Scientist: The target is an S1 RNA-binding domain-containing protein from Kordia, possibly one domain of it: MIRNINSWNTLKKELHIGEIISGKVFKIEPHGIYIDINKKFYGIVLAPYISKNRITVENYPKIGEIVTGLIIHFSEEIDQKNIEFNYVVVSMKDYISKSESSI

The starting binder is a nanobody: QVQLVESGGGLVQAGGSLRLSCGASGTNIGIATMGWYRQASGKQRELVASIDDVDNTLYADSVKGRFTISRDNAKNTVYLQMNSLKPEDTAVYYCKALEIIGLRFFYYWGQGTQVTVSS

Backbone model:
């Protein structure tokens, strides 16, 4: 199914790199966690951006937990089957670092 | 070009064992997150097992204790040892590689190998 590119382009105008956003974890994978940010598209926190030090999947935020992070990227990747992956890429690590340096 | 080639599927009696292999080229599995997914007829593809670049593993509840994911970085190959097979394990099994490069991530899928478990 072709994704709705107009909705994606609208979302990218509403959200900005560096903006703080929260989402509820709904799927956990070794490569990261997927979060519902209450938009037409989901967010993802990739494993390197969950925390300063790499942690195991058993220590990731749990399904249903609300997490907060900084928007760092808008992913527009195409897999080998030409399926677009449109996700708001969020960093919990950079949010925590920003908060710590604001003492 | 990244290519993933699965092998080792086939027909096996319930209670039996199979070992699937996924040979990779065009990517270094030692720095990727590798996974096995399966898709039974009429169902959505589901995660079976995964292993990341530091050997953290994750298993679906339905296969814990029966399936083991492992890798051989020298052969650039990922394995799924499937023991105590059940008819419910019948599916096409797909190898998946995920690379994280900076802020971007890339998915690559194999073509799949059929596993059929007869009762």
């Amino acid at each position: 199914m072709i994704r709705n590119i107009n909705s994606w382009n609208t979302l990218k105008k509403e959200l900005h790199i560096g903006e703080i956003i929260s989402g509820k974890v709904f799927k956990i994978e070794p490569h990261g966690i997927y979060i519902d940010i209450n938009k037409k598209f989901y967010g993802i926190v990739l494993a390197p951006y969950i925390s300063k030090n790499r942690i195991t999947v058993e220590n990731y935020p749990k399904i249903g937990e609300i997490v907060t992070g900084l928007i760092i990227h808008f992913s527009e990747e195409i897999d080998q089957k030409n399926i677009e992956f449109n996700y708001v890429v969020v960093s919990m690590k950079d949010y925590i670092s920003k908060s710590e340096s604001s003492i | 070009q990244v290519q993933l080639v699965e092998s080792g599927g086939g027909l096996v009696q319930a209670g039996g064992s199979l070992r699937l292999s996924c040979g990779a080229s065009g990517t270094n599995i030692g720095i990727a997150t590798m996974g096995w997914y399966r898709q039974a007829s009429g169902k959505q593809r589901e995660l079976v097992a995964s292993i990341d670049d530091v050997d953290n593993t994750l298993y679906a509840d339905s296969v814990k204790g029966r399936f083991t994911i492992s890798r051989d970085n020298a052969k650039n190959t990922v394995y799924l040892q499937m023991n105590s097979l059940k008819p419910e394990d019948t599916a096409v099994y797909y190898c998946k590689a995920l690379e994280i490069i900076g802020l971007r991530f890339f998915y690559y899928w194999g073509q799949g190998t059929q596993v059929t478990v007869s009762s």

Which site are we discussing?

Colleague: It includes the target's loop residues P30, H31 and R54, hydrophobic residues such as L46 and I72, and an acidic strand carrying E76 and E77. All structures and binding effects here are predictions, not measurements. Numbering is sequential along each chain, and mutations are always in the binder.

Scientist: The start has no reliable pose, so its contacts are unknown. Does L58->V/G102->A/F106->V, in CDR2 and CDR3, sacrifice binding strength?

Colleague: Yes, predicted strength is sacrificed. No clear pose emerges to explain why, and the start remains the incumbent, our best design so far.

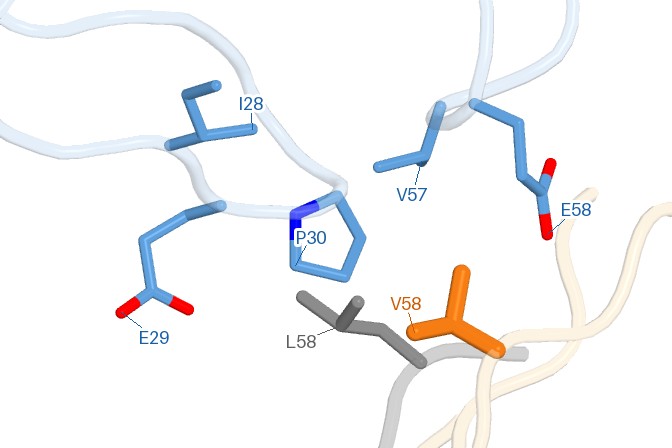
L58->V near target P30 and V57, with the old side chain gray, the new one orange and target residues blue. Here and below, any dashes link polar atoms that lie close in one sampled model; some don't hold up in repeat predictions, and the text doesn't count them.

Scientist: Does D52->S/F105->L/Y107->D, in the same loops, compromise binding relative to the incumbent?

Colleague: Yes, it compromises modelled binding. CDR2 loses a charge, while CDR3 gains one and sheds two aromatic rings, but placement stays uncertain.

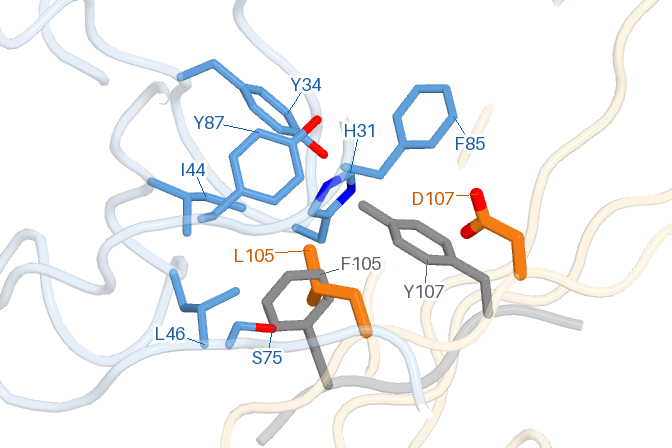
F105->L/Y107->D with target Y34, I44 and Y87.

Scientist: Does D53->T/F105->V/Y108->F reduce affinity?

Colleague: Yes, it reduces predicted affinity. Removing a CDR2 charge and trimming two CDR3 side chains yields no dependable contacts to interpret.

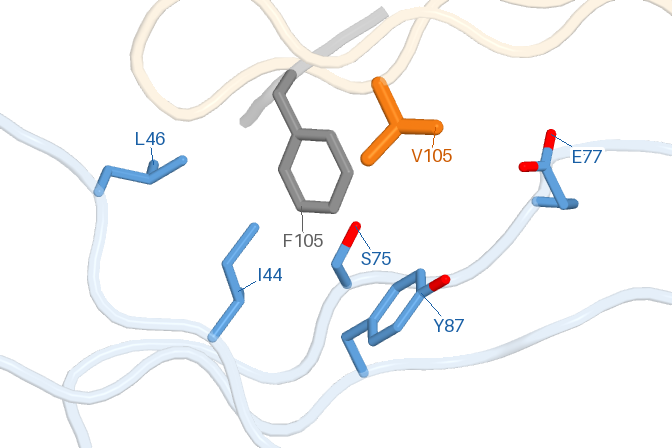
F105->V with target I44, L46 and Y87.

Scientist: Does R104->N/F105->R/Y107->F, all in CDR3, improve recognition?

Colleague: No, computed recognition worsens. The positive charge moves along one position, and the binding mode remains unresolved.

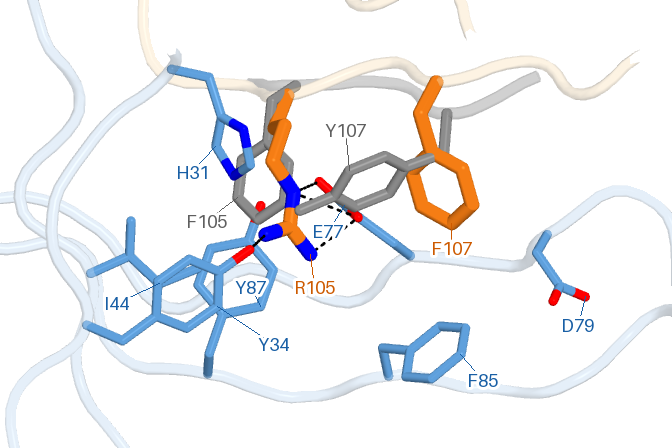
F105->R/Y107->F with target Y34, E77 and D79.

Scientist: Give me a call on S50->R/L98->P/L103->I: keep, cut, or indifferent?

Colleague: Cut; predicted binding worsens. Proline could constrain CDR3, or arginine crowd CDR2, but without a trustworthy pose those are guesses.

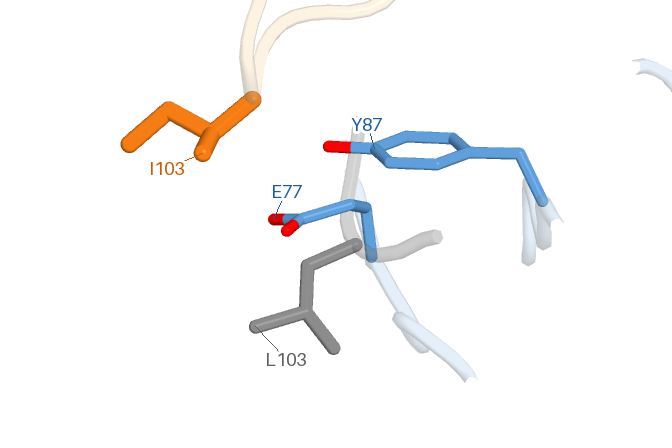
L103->I near target E77 and Y87, with the old binder laid onto the new pose.

Scientist: Does N56->Y/L58->E/F106->Y sacrifice strength?

Colleague: Yes, expected strength falls. CDR2 gains a ring and a charge, and CDR3 a hydroxyl, with no identifiable partners.

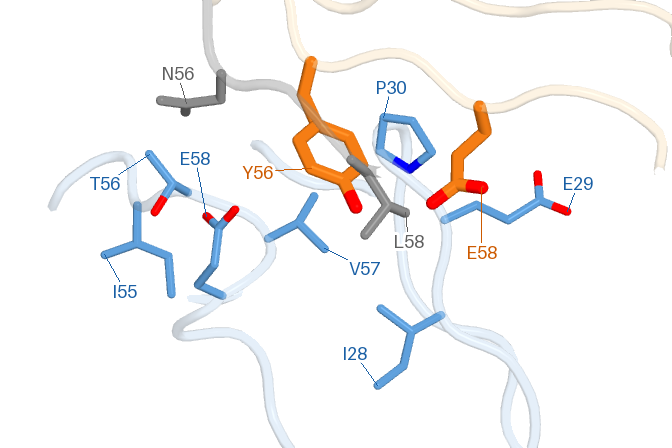
N56->Y/L58->E with target E29, P30 and V57.

Scientist: Does S50->F/D53->Q/L58->D, all in CDR2, compromise binding?

Colleague: Yes, the prediction is weaker. This step adds bulk and relocates a negative charge, yet the binder still has no settled position.

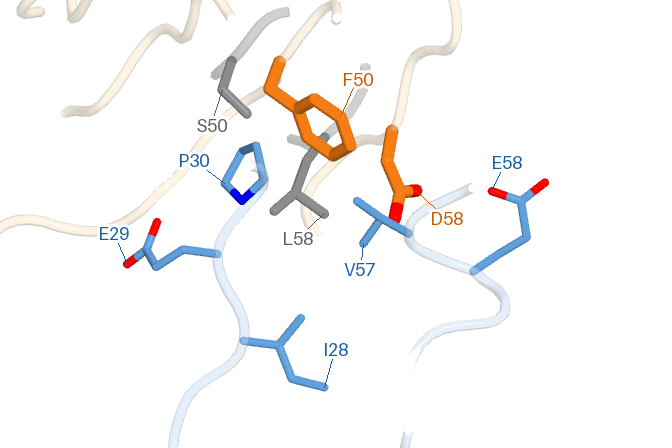
S50->F/L58->D with target E29, P30 and V57.

Scientist: Does shrinking side chains with D52->S/L58->A/L103->G reduce affinity?

Colleague: Yes, computed affinity drops. Lost hydrophobic surface may matter, though the pose is too uncertain to tell.

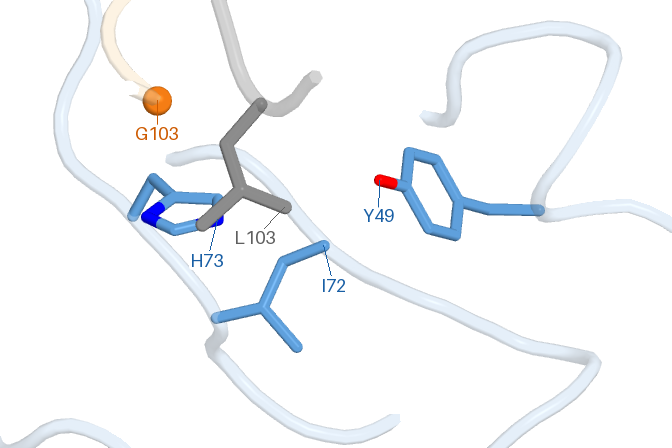
L103->G with target Y49, I72 and H73.

Scientist: Still from the start, does A32->F/D52->N/F105->L, one mutation per CDR, improve recognition?

Colleague: Yes, predicted recognition improves greatly, and this becomes the incumbent. A credible pose appears: binder N52 rests against target P30 and hydrogen-bonds to its backbone, while binder L105 lies against target E77. Binder F32 has no steady contact. Unlike aspartate, asparagine can donate a side-chain hydrogen bond to a backbone carbonyl, which may help, but no mutation is isolated. F105->L also appeared in an earlier losing step.

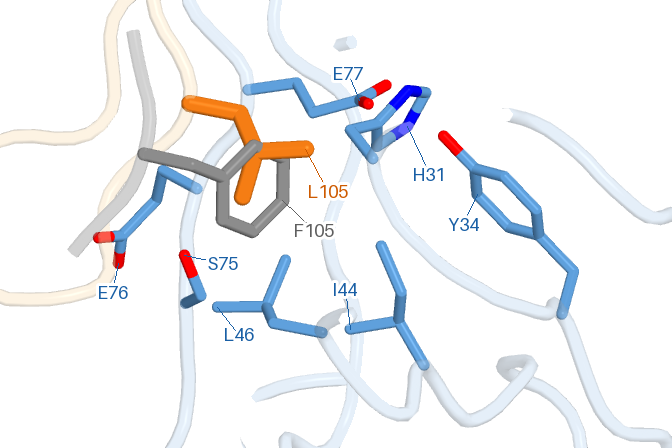
F105->L with target I44, L46 and E77.

Scientist: Now binder G102 grazes target H73, binder Y107 hydrogen-bonds to target Y34, and binder Y108 brushes target Q80. Your call on G102->S/Y107->F/Y108->L: keep, cut, or indifferent?

Colleague: Cut; modelled binding worsens. Binder S102 and L108 have no steady partners, and F107 only skims target Y34 and E77. Binder N56 also loses its hydrogen bond to the target's I55 backbone. The missing hydroxyl at 107 plausibly contributes.

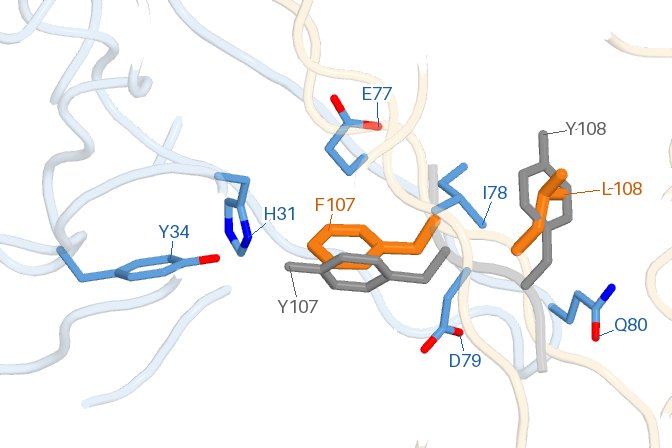
Y107->F/Y108->L with target Y34, E77 and Q80.

Scientist: Binder I31, in CDR1, has no stable contact, and G102 just reaches target H73. Does I31->D/G102->N sacrifice strength?

Colleague: No, predicted strength improves, and both mutations join the incumbent. Binder D31 still lacks a partner and N102 only grazes target H73, so the contacts don't explain the gain.

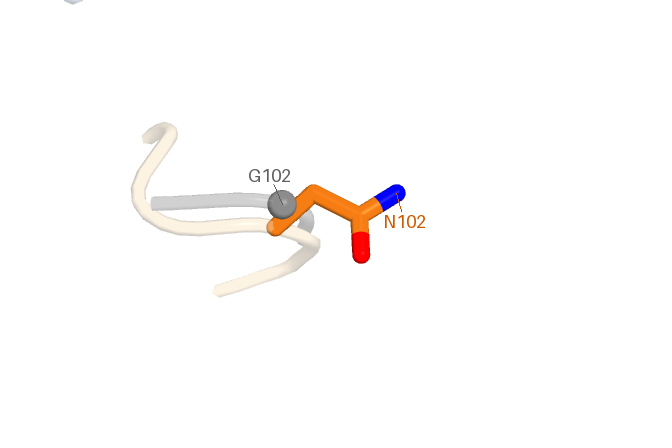
G102->N, with no target residue close enough to draw.

Scientist: Binder N52 holds target P30, while binder N28 and D55 touch nothing consistently. Does N28->D/N52->S/D55->G compromise binding?

Colleague: Yes, severely, in the prediction. Binder S52 still meets target P30 but lacks the hydrogen bond, perhaps because serine is too short. Binder N56 also loses its packing with target T56, and binder Y107 its hydrogen bond to target E77. The other mutations may share the blame.

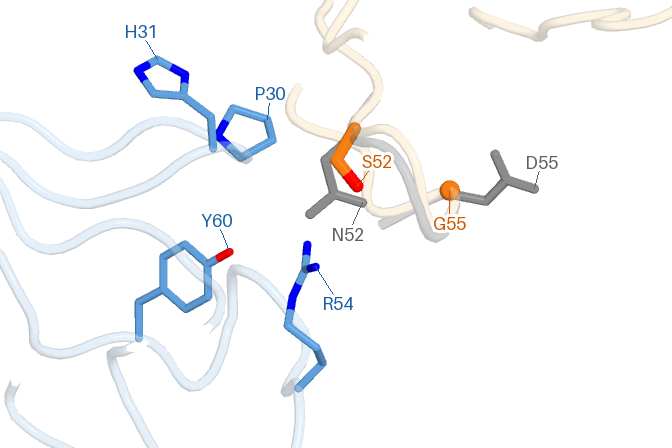
N52->S/D55->G with target P30, H31 and R54.

Scientist: Binder L58 sits against target P30 and V57, and binder N52 bonds to that proline's backbone. Does N52->W/L58->R reduce affinity?

Colleague: Yes, predicted affinity falls sharply. Binder W52 covers target P30 and H31 without the hydrogen bond. Binder R58 contacts target I28 and P30, bonding to the I28 backbone, and binder D55 and N56 gain polar contacts. However, binder V54 leaves target R54, and binder L105 and Y107 lose hydrogen bonds to target I78 and E77, respectively. A bulkier CDR2 may gain its contacts at CDR3's expense.

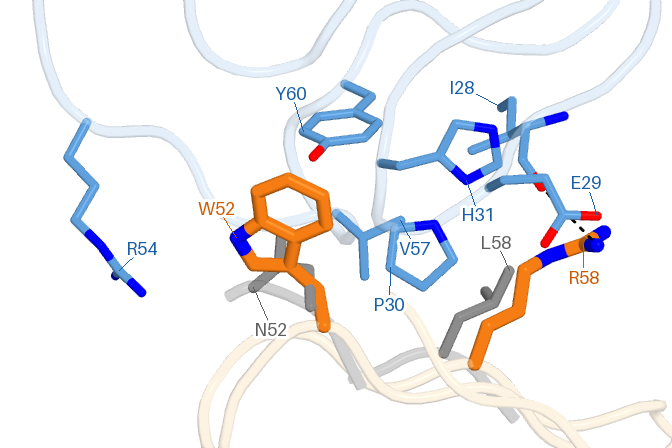
N52->W/L58->R with target I28, P30 and H31.

Scientist: Binder V54 leans on target R54, and binder T57 brushes target V57. Binder L105 contacts target E77 and Y87 and pairs backbones with E76 and I78. Does V54->Q/T57->F/L105->K improve recognition?

Colleague: No, computed recognition is far worse, and no reliable pose remains. Lysine may be costly where leucine was packed, even near acidic residues, but its effect isn't separable.

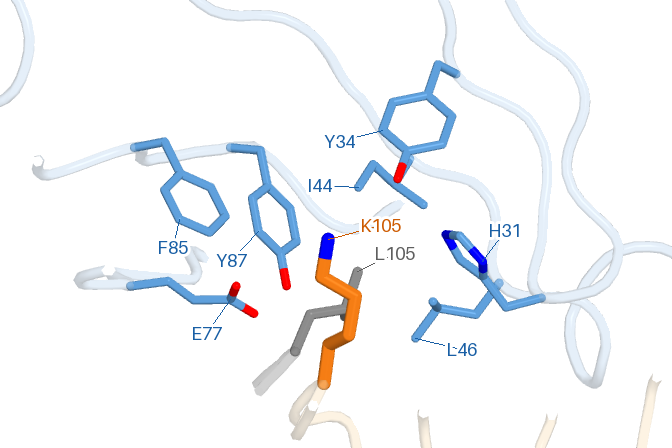
L105->K with target I44, E77 and Y87.

Scientist: Binder T33 in CDR1 and L98 in CDR3 both press against target H31. T33->S/L98->R: keep, cut, or indifferent?

Colleague: Cut; predicted binding worsens greatly and the pose becomes uncertain. Removing a methyl and introducing a long, charged side chain probably disrupts packing around that histidine.

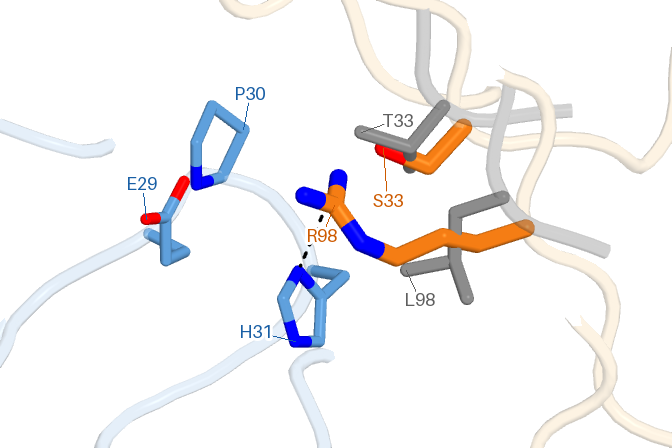
T33->S/L98->R with target E29, P30 and H31.

Scientist: Binder S50 touches target P30, and binder F106 rests on target I78. Does S50->F/F106->M sacrifice strength?

Colleague: Yes, much of the expected strength goes, along with any clear placement. Phenylalanine may crowd the proline, and flexible methionine may replace a flat ring poorly.

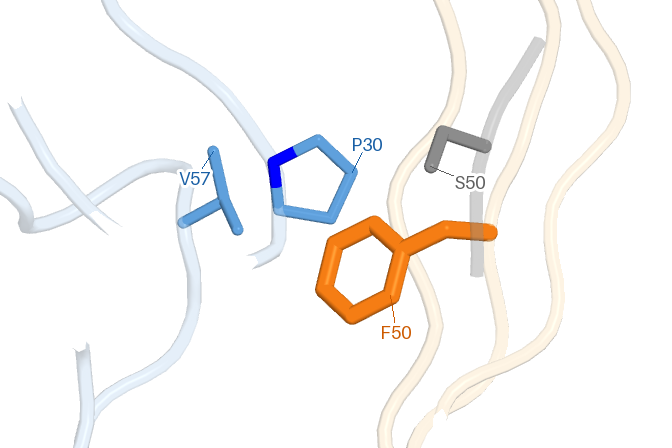
S50->F with target P30 and V57.

Scientist: Binder D53 forms a salt bridge with target R54, while binder S50 meets target P30 and binder N102 skims target H73. Does S50->L/D53->N/N102->M compromise binding?

Colleague: Yes, modelled binding is much weaker, with no dependable pose. Neutral asparagine cannot keep a salt bridge, and bulk at 50 is again suspect; either could contribute.

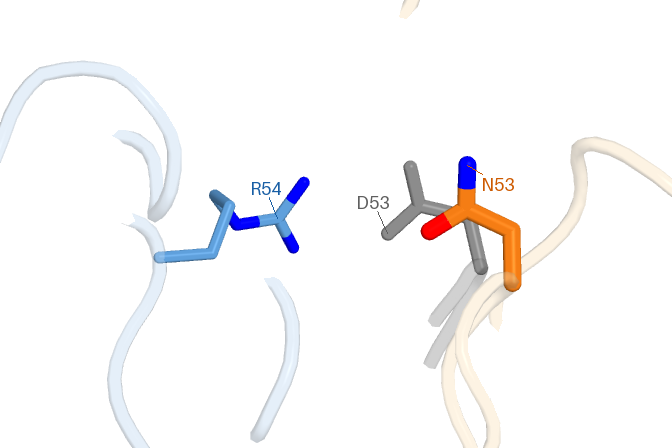
D53->N near target R54, with the variant laid onto the earlier design's pose.

Scientist: Binder L103 nestles against target Y49, I72 and H73, its backbone bonding to S75 and Y87. Binder R104 makes a salt bridge with target E76, and binder L105 pairs with that strand. Does L103->F/R104->Q/L105->V reduce affinity?

Colleague: Yes, it reduces predicted affinity. Binder F103 keeps the packing and adds target V89, but loses the Y87 bond. Binder Q104 and V105 move to target I83 and E84, respectively, and binder Y107 loses its bond to target Y34. CDR3 seems to slip, giving up its salt bridge and original backbone pairing.

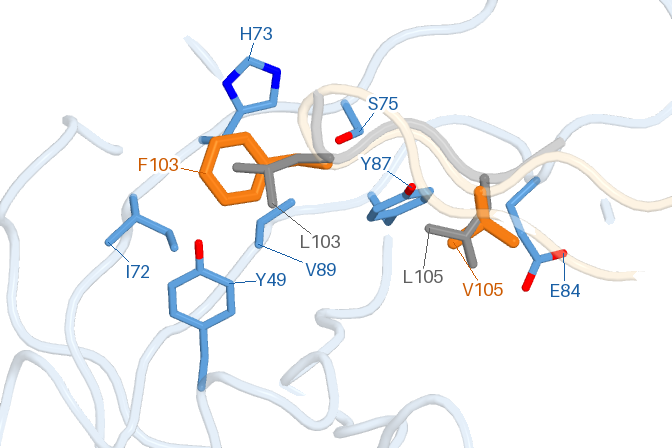
L103->F/L105->V with target Y49, I72, E84 and V89.

Scientist: Which design is best overall?

Colleague: The incumbent carrying I31->D/A32->F/D52->N/G102->N/F105->L. It is predicted to bind far better than the start, with moderate confidence in its interface: QVQLVESGGGLVQAGGSLRLSCGASGTNIGDFTMGWYRQASGKQRELVASINDVDNTLYADSVKGRFTISRDNAKNTVYLQMNSLKPEDTAVYYCKALEIINLRLFYYWGQGTQVTVSS

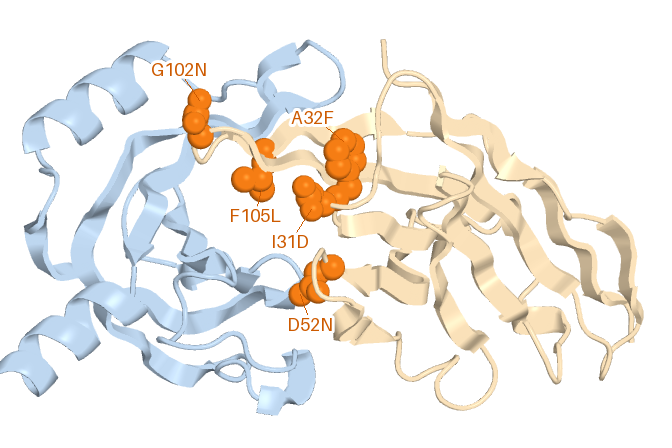
The whole final complex, with the target pale blue, the binder pale orange and side chains that differ from the start as orange spheres.

Scientist: What does this target want from a binder?

Colleague: The predictions favor holding two patches together. Around target P30 and H31, they favor a small side chain at binder 50, a hydrogen-bonding asparagine at 52, and packing from binder T33, L58 and L98. Nearby, the binder's acidic D53 and compact V54 engage target R54, while binder N56 bonds to the target's I55 backbone.

At the other patch, they favor CDR3 pairing its backbone with target E76, I78 and Q80 through binder L105 and Y107. Hydrophobic side chains at binder 100, 103, 105 and 106 supply packing, a positive charge at 104 meets target E76, and tyrosine at 107 hydrogen-bonds to target Y34 and E77. Binder D31, F32 and N102 belong to the favored design, though their roles are unexplained.

The predictions disfavor bulk at binder 50, serine or tryptophan at 52, positive charge at 98 or 105, and new contacts that displace the CDR3 pairing. Because every step combines mutations, these individual preferences remain inferences.